Engineer: A surface crowded with charged side chains offers little hydrophobic area to bury, so a binder must compete with water for polar partners. That is the problem posed by this site on bacterial D-sedoheptulose-7-phosphate isomerase.

The target sequence is: MLSCGNGGSHCDAMHFAEELTGRYRENRPGYPAIAISDVSHISCVGNDFGYDHIFSRYVEAVGREGDVLLGISTSGNSGNVIKAIEAAREKGMKVITLTGKDGGKMAGTADIEIRVPHFGYADRIQEIHIKVIHILIQLIEKEMAK

The starting antibody Fv is: VH: QVQLKQSDAELVKPGASVKISCKASGYTFTNYLMHWVKQKPEQGLDWIGYILPSNGGAKYNEKFKDKVTLTADKSSSTASMHLNSLTSEDSAVYFCKRRSPKTSYWGQGTTLTVSS VL: DILMTQSHKFMSTSVGDRVSITCKASQDLYIYLAWYQQKPGRSPKVLIYSATNRHTGVPDRFTGSGSGTDFTLTISNVQSEDLTDYFCQQTYPLQDTFGVGTKLELK

Predicted structure:
Amino acid sequence: MLSCGNGGSHCDAMHFAEELTGRYRENRPGYPAIAISDVSHISCVGNDFGYDHIFSRYVEAVGREGDVLLGISTSGNSGNVIKAIEAAREKGMKVITLTGKDGGKMAGTADIEIRVPHFGYADRIQEIHIKVIHILIQLIEKEMAK
Amino acid sequence: QVQLKQSDAELVKPGASVKISCKASGYTFTNYLMHWVKQKPEQGLDWIGYILPSNGGAKYNEKFKDKVTLTADKSSSTASMHLNSLTSEDSAVYFCKRRSPKTSYWGQGTTLTVSS
Amino acid sequence: DILMTQSHKFMSTSVGDRVSITCKASQDLYIYLAWYQQKPGRSPKVLIYSATNRHTGVPDRFTGSGSGTDFTLTISNVQSEDLTDYFCQQTYPLQDTFGVGTKLELK
Repeated sequence: MLSCGNGGSHCDAMHFAEELTGRYRENRPGYPAIAISDVSHISCVGNDFGYDHIFSRYVEAVGREGDVLLGISTSGNSGNVIKAIEAAREKGMKVITLTGKDGGKMAGTADIEIRVPHFGYADRIQEIHIKVIHILIQLIEKEMAK
Repeated sequence: QVQLKQSDAELVKPGASVKISCKASGYTFTNYLMHWVKQKPEQGLDWIGYILPSNGGAKYNEKFKDKVTLTADKSSSTASMHLNSLTSEDSAVYFCKRRSPKTSYWGQGTTLTVSS
Repeated sequence: DILMTQSHKFMSTSVGDRVSITCKASQDLYIYLAWYQQKPGRSPKVLIYSATNRHTGVPDRFTGSGSGTDFTLTISNVQSEDLTDYFCQQTYPLQDTFGVGTKLELK
């Protein structure tokens, strides 16, 4: 799995990946996940091609058909997350999104969208997003234990 | 290899409805968007919209949103475009296409003729 | 919505000449632009993807250039089979918006 997001949603993307590769609750084998967070990559792509491309360039290089992208944006309008979804689609990946408000430009672009319909500040949306992340990890662990 | 096979040409009367189909093979149908494009001889190519076959979600060019309905049948790997309330302005060649990073795969085209 | 403008609907040339077809986008596309060739009665074929990359099997005489809003397809040493239609297409953000096309004709 690949995960991406900006600011607090970047922390959520990293949290998702580390709880799969590392540990959530019970000890179990590490599961494959990568947050798009390599500072050298982000710096290079941001400087040479623009910040809108930092996630999509990684998806282009690393993504394979059948892989899953988790895209996180509280507004649903994060340009670089939208471009990652587009890159994922061209590579035949599945897409899950965590969004807020009305889903923004990301609405209707994912195989599965989990939207927090809150129009205030992003912190309340992110509080729900981290709960959703823990639920997703618990469900993944249950399915993988079979 | 990726192949998109479209339904045969249609000759229809004004006011009728028509369905144009596109059968996909050679790839996982539910993993990719299916785009639709209109081509009139004196005008170039107009993007109509796309459908995501995995959940049936579609996006439409505003120009076509009241004219066109897109559907997909996962069991037959077939995308379909429904056009309603046909007029002579709808006479065109219609293509389905699938994108990839280095190219696009096109159906052979379906000619629709709306004539009284 | 993004508008794609090809300034010339028709261009006249001779075999062996060098011709440049232009395409302008109403918004910054970065490199998300493709060039297509279409012969009468056939589906479009990709010549150039990502603004500058030739698709497999496309002759070296076809060159894509530009980025952002201004893009050019250049055909060096025009051949008789090149006298057909050329379209630019943008793929950002997953809309397949096309230019109106440029028909290359014998002078």

Analyst: The structures, and the verdict on whether each swap helps, harms or preserves binding, are computed rather than measured. H: and L: mark the binder's heavy and light chains, unprefixed residues are the target's, and numbering is sequential along each chain. Each variant is made from and compared with the reference, the best design so far.

Engineer: What does H:Y32D/H:K59T do?

Analyst: It ranks far worse, with no reliable bound structure. In the reference, H:Tyr32 in CDR-H1 lies against Glu65, Lys91 and Gly92, while H:Lys59 in CDR-H2 only grazes the target. Aspartate removes the ring and puts a negative charge near Glu65, a plausible cause, though the swaps are not separated.

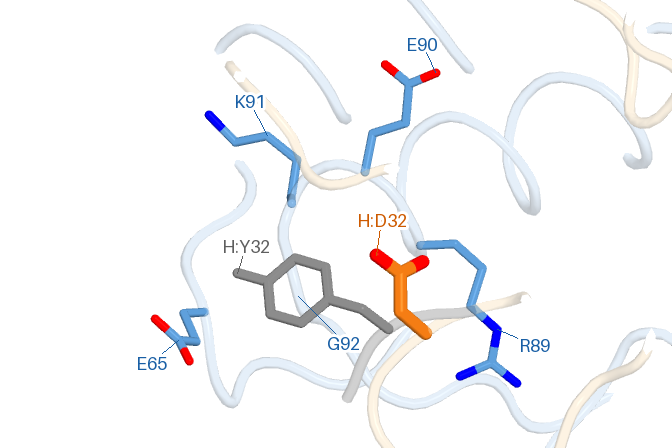
H:Y32D is shown near Glu65, Lys91 and Gly92, with the old side chain gray, the new one orange and target residues blue. Here and below, any dashes link polar atoms that lie close in one sampled model; the text counts only contacts that most of the models share.

Engineer: And H:S54A/L:L94Q?

Analyst: This is a far poorer predicted binder, and its placement is uncertain. Alanine lacks the hydroxyl with which H:Ser54 in CDR-H2 hydrogen-bonds to Asp111. Glutamine puts a polar amide where L:Leu94 in CDR-L3 rests on Glu86. Either change could matter.

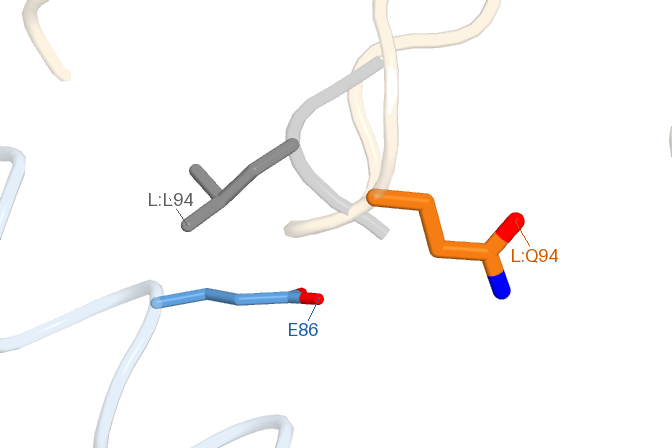
L:L94Q is shown beside Glu86, with the variant laid onto the reference pose.

Engineer: What about L:Y32Q/L:Y92N?

Analyst: It ranks about the same, so the starting design stays the reference. L:Tyr32 in CDR-L1 and L:Tyr92 in CDR-L3 pack against and hydrogen-bond to His53 and Lys83, respectively. The smaller amides hardly reach the target, while H:Thr30 gains a hydrogen bond to Lys94. That gain may compensate, or these rings may contribute little.

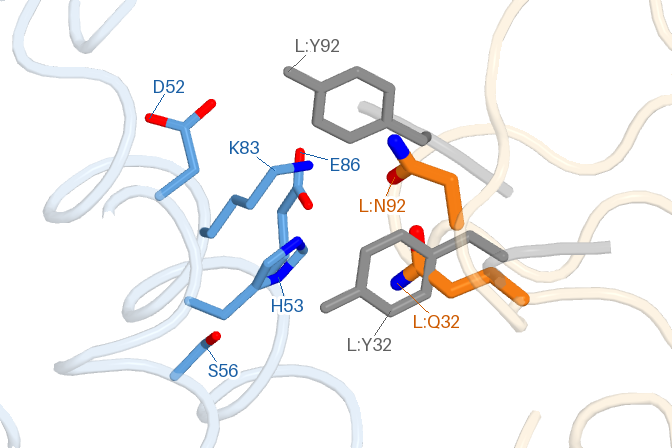
L:Y32Q/L:Y92N is shown with His53, Lys83 and Glu86.

Engineer: How does H:N55T/L:D96E fare?

Analyst: It ranks better and becomes the reference. In CDR-H2, H:Asn55 hydrogen-bonds to the backbone of Ala110 and Asp111, whereas threonine packs against Asp111, a contact H:Leu52 loses. L:Tyr92 trades its Lys83 hydrogen bond for packing on His53. Neither acid at L:96 has a steady target partner, and the contacts do not readily explain the gain.

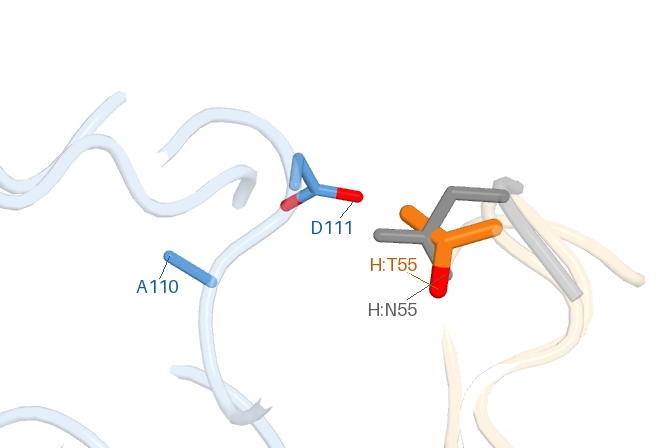
H:N55T is shown beside Ala110 and Asp111.

Engineer: What happens with H:Y32L/L:L94W?

Analyst: It is predicted to diminish binding sharply, leaving no dependable pose. H:Tyr32 in this reference also hydrogen-bonds to Glu65 and packs on Glu90, and leucine has neither its hydroxyl nor its flat face. Tryptophan may also be too bulky where L:Leu94 meets Glu86.

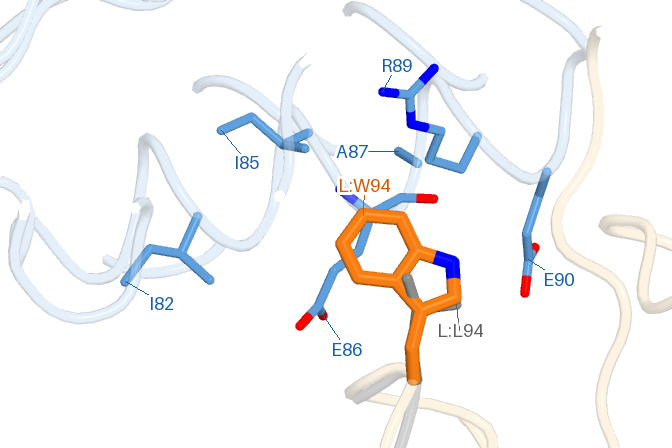
L:L94W is shown near Glu86, Arg89 and Glu90, with the variant laid onto the reference pose.

Engineer: And H:N31Q/H:L33F/L:Y30W?

Analyst: It ranks far worse and cannot be placed reliably. In the reference, H:Asn31 hydrogen-bonds to Glu65, Lys94 and the Gly92 backbone, and H:Leu33 lies against Arg89. L:Tyr30 rests on Phe49 and bonds to Arg57. Each replacement is larger, so similar chemistry may fail here through poor fit.

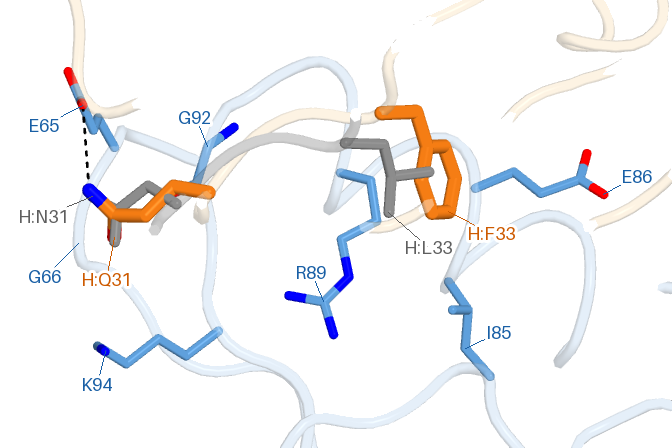
H:N31Q/H:L33F is shown with Glu65, Arg89, Gly92 and Lys94.

Engineer: What comes of H:N31S/H:Y32R?

Analyst: A far poorer predicted binder, with no trustworthy pose. Serine is probably too short to reach all of H:Asn31's partners. Arginine could in principle pair with Glu65, but it replaces the ring of H:Tyr32 with a flexible positive side chain near Lys91.

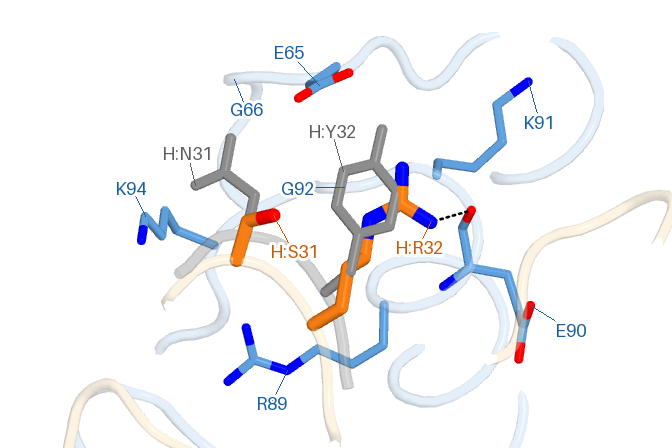
H:N31S/H:Y32R is shown with Glu65, Lys91, Gly92 and Lys94.

Engineer: How about H:Y50L/H:S100D?

Analyst: It ranks worse. H:Tyr50 in CDR-H2 brushes Thr109, and leucine makes no steady contact. At H:100 in CDR-H3, serine and aspartate both just reach Glu90. Repulsion between the acids or lost support for the loops is conceivable, but such faint contacts settle nothing.

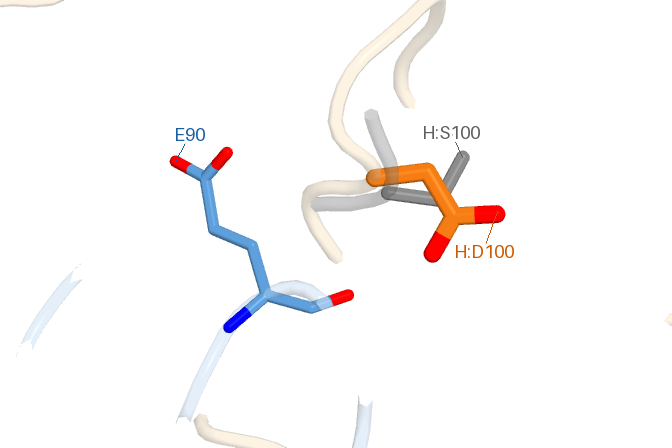
H:S100D is shown beside Glu90.

Engineer: What does H:S54N/L:T91V change?

Analyst: Predicted binding is about level, and the swaps are not kept. Asparagine preserves serine's hydrogen bond to Asp111, suggesting that either small donor serves. Neither residue at L:91 steadily contacts the target, and L:Tyr92 loses its packing on His53 without evident net cost.

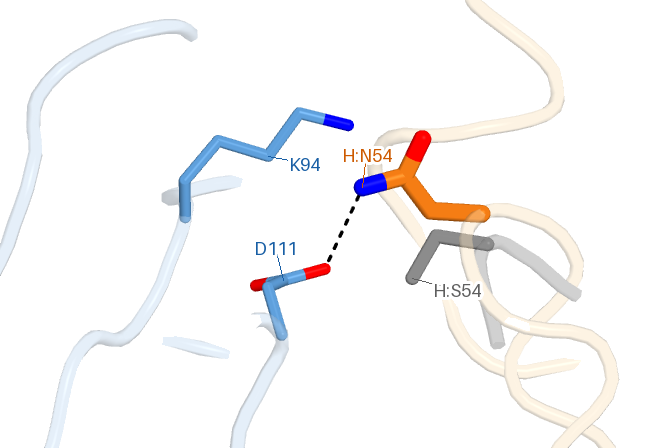
H:S54N is shown with Lys94 and Asp111.

Engineer: And H:G57N/L:P93N?

Analyst: The pair is predicted to boost binding and is carried forward. H:Gly57 in CDR-H2 has no steady partner, whereas asparagine hydrogen-bonds to the Gly108 backbone. Exposed loop backbone suits an amide, so this may help. L:93 only skims Lys83 and Glu86 before and after, though replacing proline could alter that loop's flexibility.

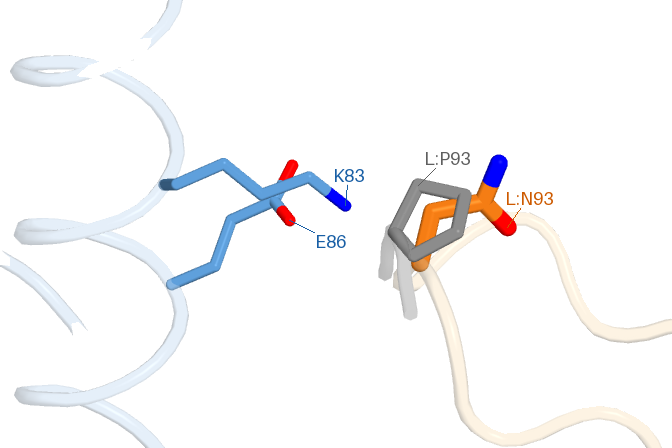
L:P93N is shown with Lys83 and Glu86.

Engineer: Where does H:S100T/H:T103N/L:Y32K stand?

Analyst: It is a better predicted binder and the new reference. L:Tyr32, which by now packs against and hydrogen-bonds to Glu60, gives way to a lysine that forms a salt bridge with that acid. H:100 still just grazes Glu90, and H:103 still lacks a steady contact. Charge pairing is the likeliest explanation, although no variant isolates it.

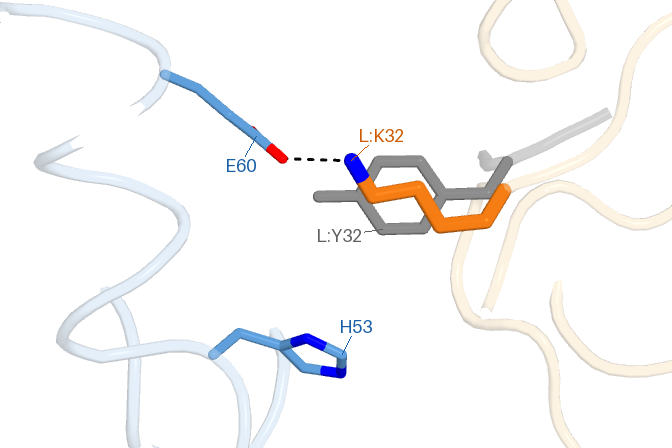
L:Y32K is shown with His53 and Glu60.

Engineer: What about H:Y32I/L:K32F/L:Y92S?

Analyst: It ranks far worse, with no credible bound arrangement. Phenylalanine cannot keep the Glu60 salt bridge, and serine lacks the ring that L:Tyr92 sets against His53 and Lys83. Branched isoleucine probably also fits poorly where H:Tyr32 spans Glu65 and Glu90 through Gly92.

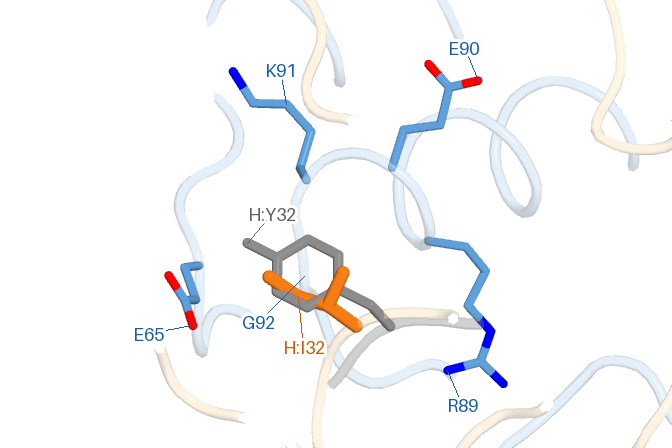
H:Y32I is shown with Glu65, Glu90, Lys91 and Gly92.

Engineer: How does H:R99Y/L:Y30K compare?

Analyst: It is predicted to diminish binding greatly. In CDR-H3, tyrosine keeps H:Arg99's packing on Glu90 but loses the salt bridge. L:Lys30 still touches Phe49, but gives up tyrosine's His53 packing and Arg57 hydrogen bond. H:Tyr32 also loses contact with Glu90. Positive charge seems better placed facing Glu90 than near Arg57.

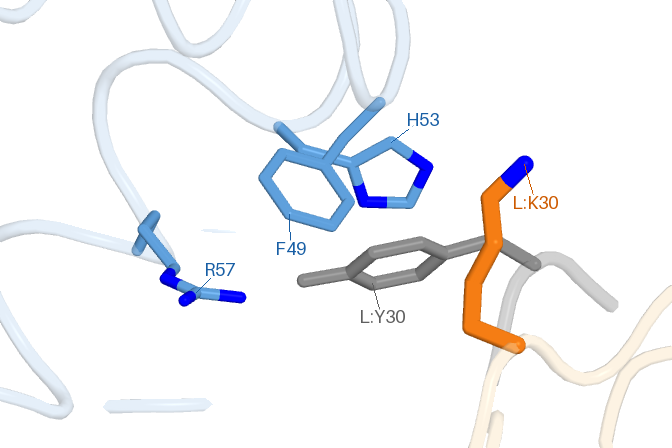
L:Y30K is shown with Phe49, His53 and Arg57.

Engineer: And L:Y92F/L:L94Q?

Analyst: It is a poorer predicted binder, although the local contacts persist. Phenylalanine still packs on His53 and Lys83 and bonds to Lys83 through its own backbone, and glutamine still meets Glu86. Farther away, H:Asn31 loses its Glu65 bond and H:Thr30 its backbone bond to Lys94, while H:Thr28 and H:Asn57 gain bonds. The cause is unclear from this exchange.

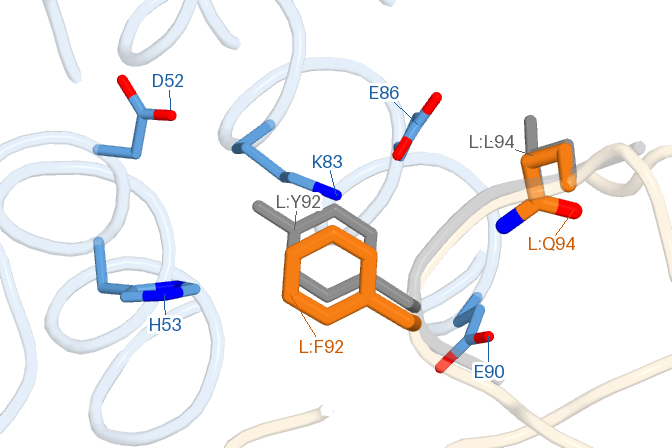
L:Y92F/L:L94Q is shown with His53, Lys83 and Glu86.

Engineer: What is the result for H:T28S/L:L94K?

Analyst: It ranks worse. H:Ser28 hydrogen-bonds to Glu65, which threonine scarcely reaches. L:Lys94 keeps leucine's packing on Glu86, adding a bond to its backbone and a salt bridge to Glu90. However, H:Asn31 again loses Glu65, and H:Thr30 bonds to Lys94 through its side chain instead of its backbone. The new groups may merely compete for acids that already have partners.

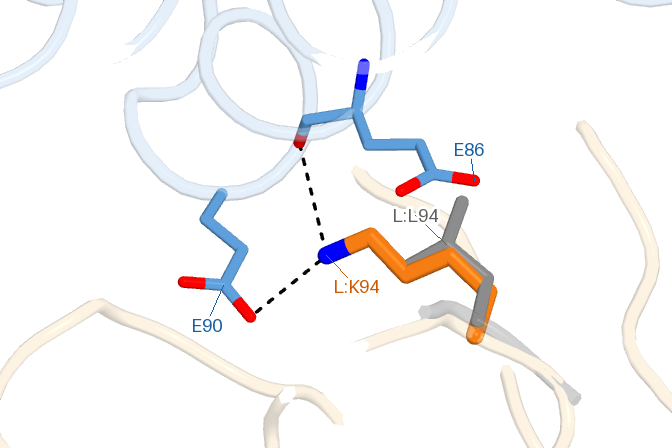
L:L94K is shown with Glu86 and Glu90.

Engineer: What does H:N31S/H:Y32V do?

Analyst: It is a far poorer predicted binder. Serine keeps a Lys94 bond and reaches Arg89 through its own backbone, but loses asparagine's bonds to Glu65 and Gly92. Valine only brushes Arg89 and Gly92, in place of tyrosine's broad packing. Hydrogen bonds gained elsewhere apparently do not compensate.

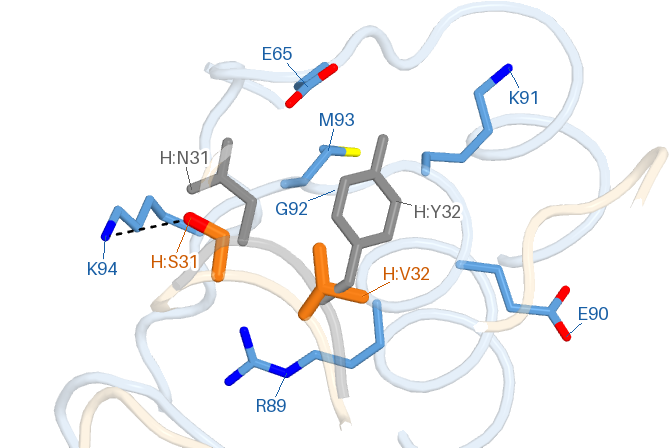
H:N31S/H:Y32V is shown with Glu65, Arg89, Gly92 and Lys94.

Engineer: And H:L52G/H:P101R?

Analyst: It ranks far worse. Glycine removes H:Leu52's packing on Arg89. In CDR-H3, H:Pro101 sits against Glu90 and Lys91, whereas arginine lies against Glu60. H:Asn31 also loses its Gly92 bond and H:Tyr32 its Glu90 contact. Both swaps add flexibility, which may unsettle the neighboring CDR-H1.

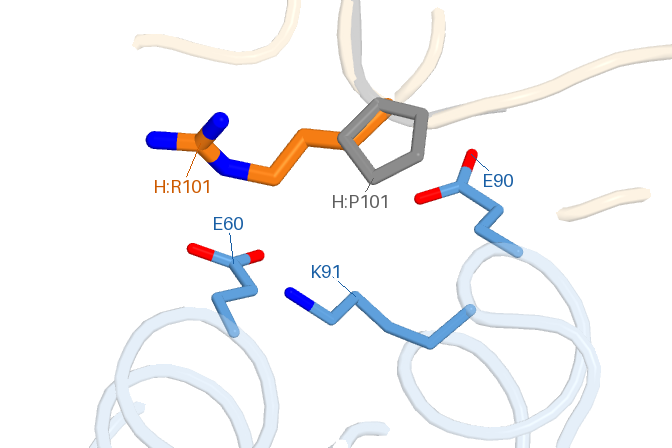
H:P101R is shown with Glu60, Glu90 and Lys91.

Engineer: Which design is best overall?

Analyst: The one carrying H:N55T/L:D96E, H:G57N/L:P93N and H:S100T/H:T103N/L:Y32K. It ranks far better than the start, and its interface is predicted with confidence.

Its sequence is: VH: QVQLKQSDAELVKPGASVKISCKASGYTFTNYLMHWVKQKPEQGLDWIGYILPSTGNAKYNEKFKDKVTLTADKSSSTASMHLNSLTSEDSAVYFCKRRTPKNSYWGQGTTLTVSS VL: DILMTQSHKFMSTSVGDRVSITCKASQDLYIKLAWYQQKPGRSPKVLIYSATNRHTGVPDRFTGSGSGTDFTLTISNVQSEDLTDYFCQQTYNLQETFGVGTKLELK

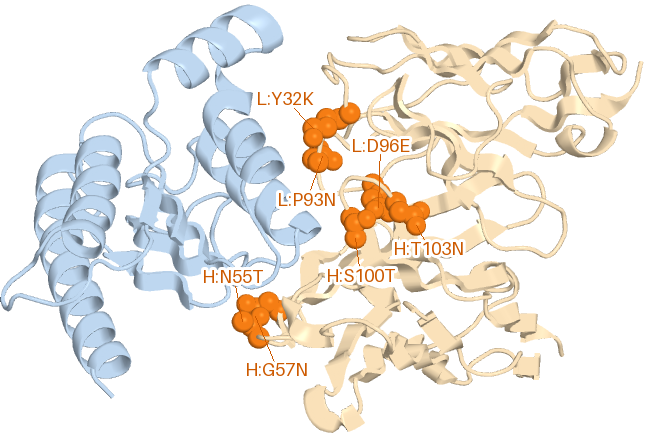
The final complex is shown with the target pale blue, the binder pale orange and side chains that differ from the start as orange spheres.

Engineer: What does this target want from a binder?

Analyst: The predictions favor a heavy chain that grips the helix end around Arg89 to Gly92 and the adjoining loops. That means a short amide at H:31, tyrosine at H:32, leucines at H:33 and H:52 against Arg89, arginine at H:99 paired with Glu90, and compact proline at H:101. Near Asp111, they accept a small donor at H:54 and favor threonine at H:55. H:Asn57 is retained too, though its Gly108 bond comes and goes and is absent from the final interface.

On the light chain, they favor tyrosine at L:30 against Phe49 and Arg57, lysine at L:32 facing Glu60, and leucine at L:94 on Glu86. The ring at L:92 seems more negotiable.

Because swaps always come in groups, these preferences are inferences. The predictions argue against replacing H:Asn31 or H:Tyr32, enlarging closely fitted residues, or removing the salt bridges to Glu60 and Glu90. They also caution against adding polar contacts to acids that the binder already engages.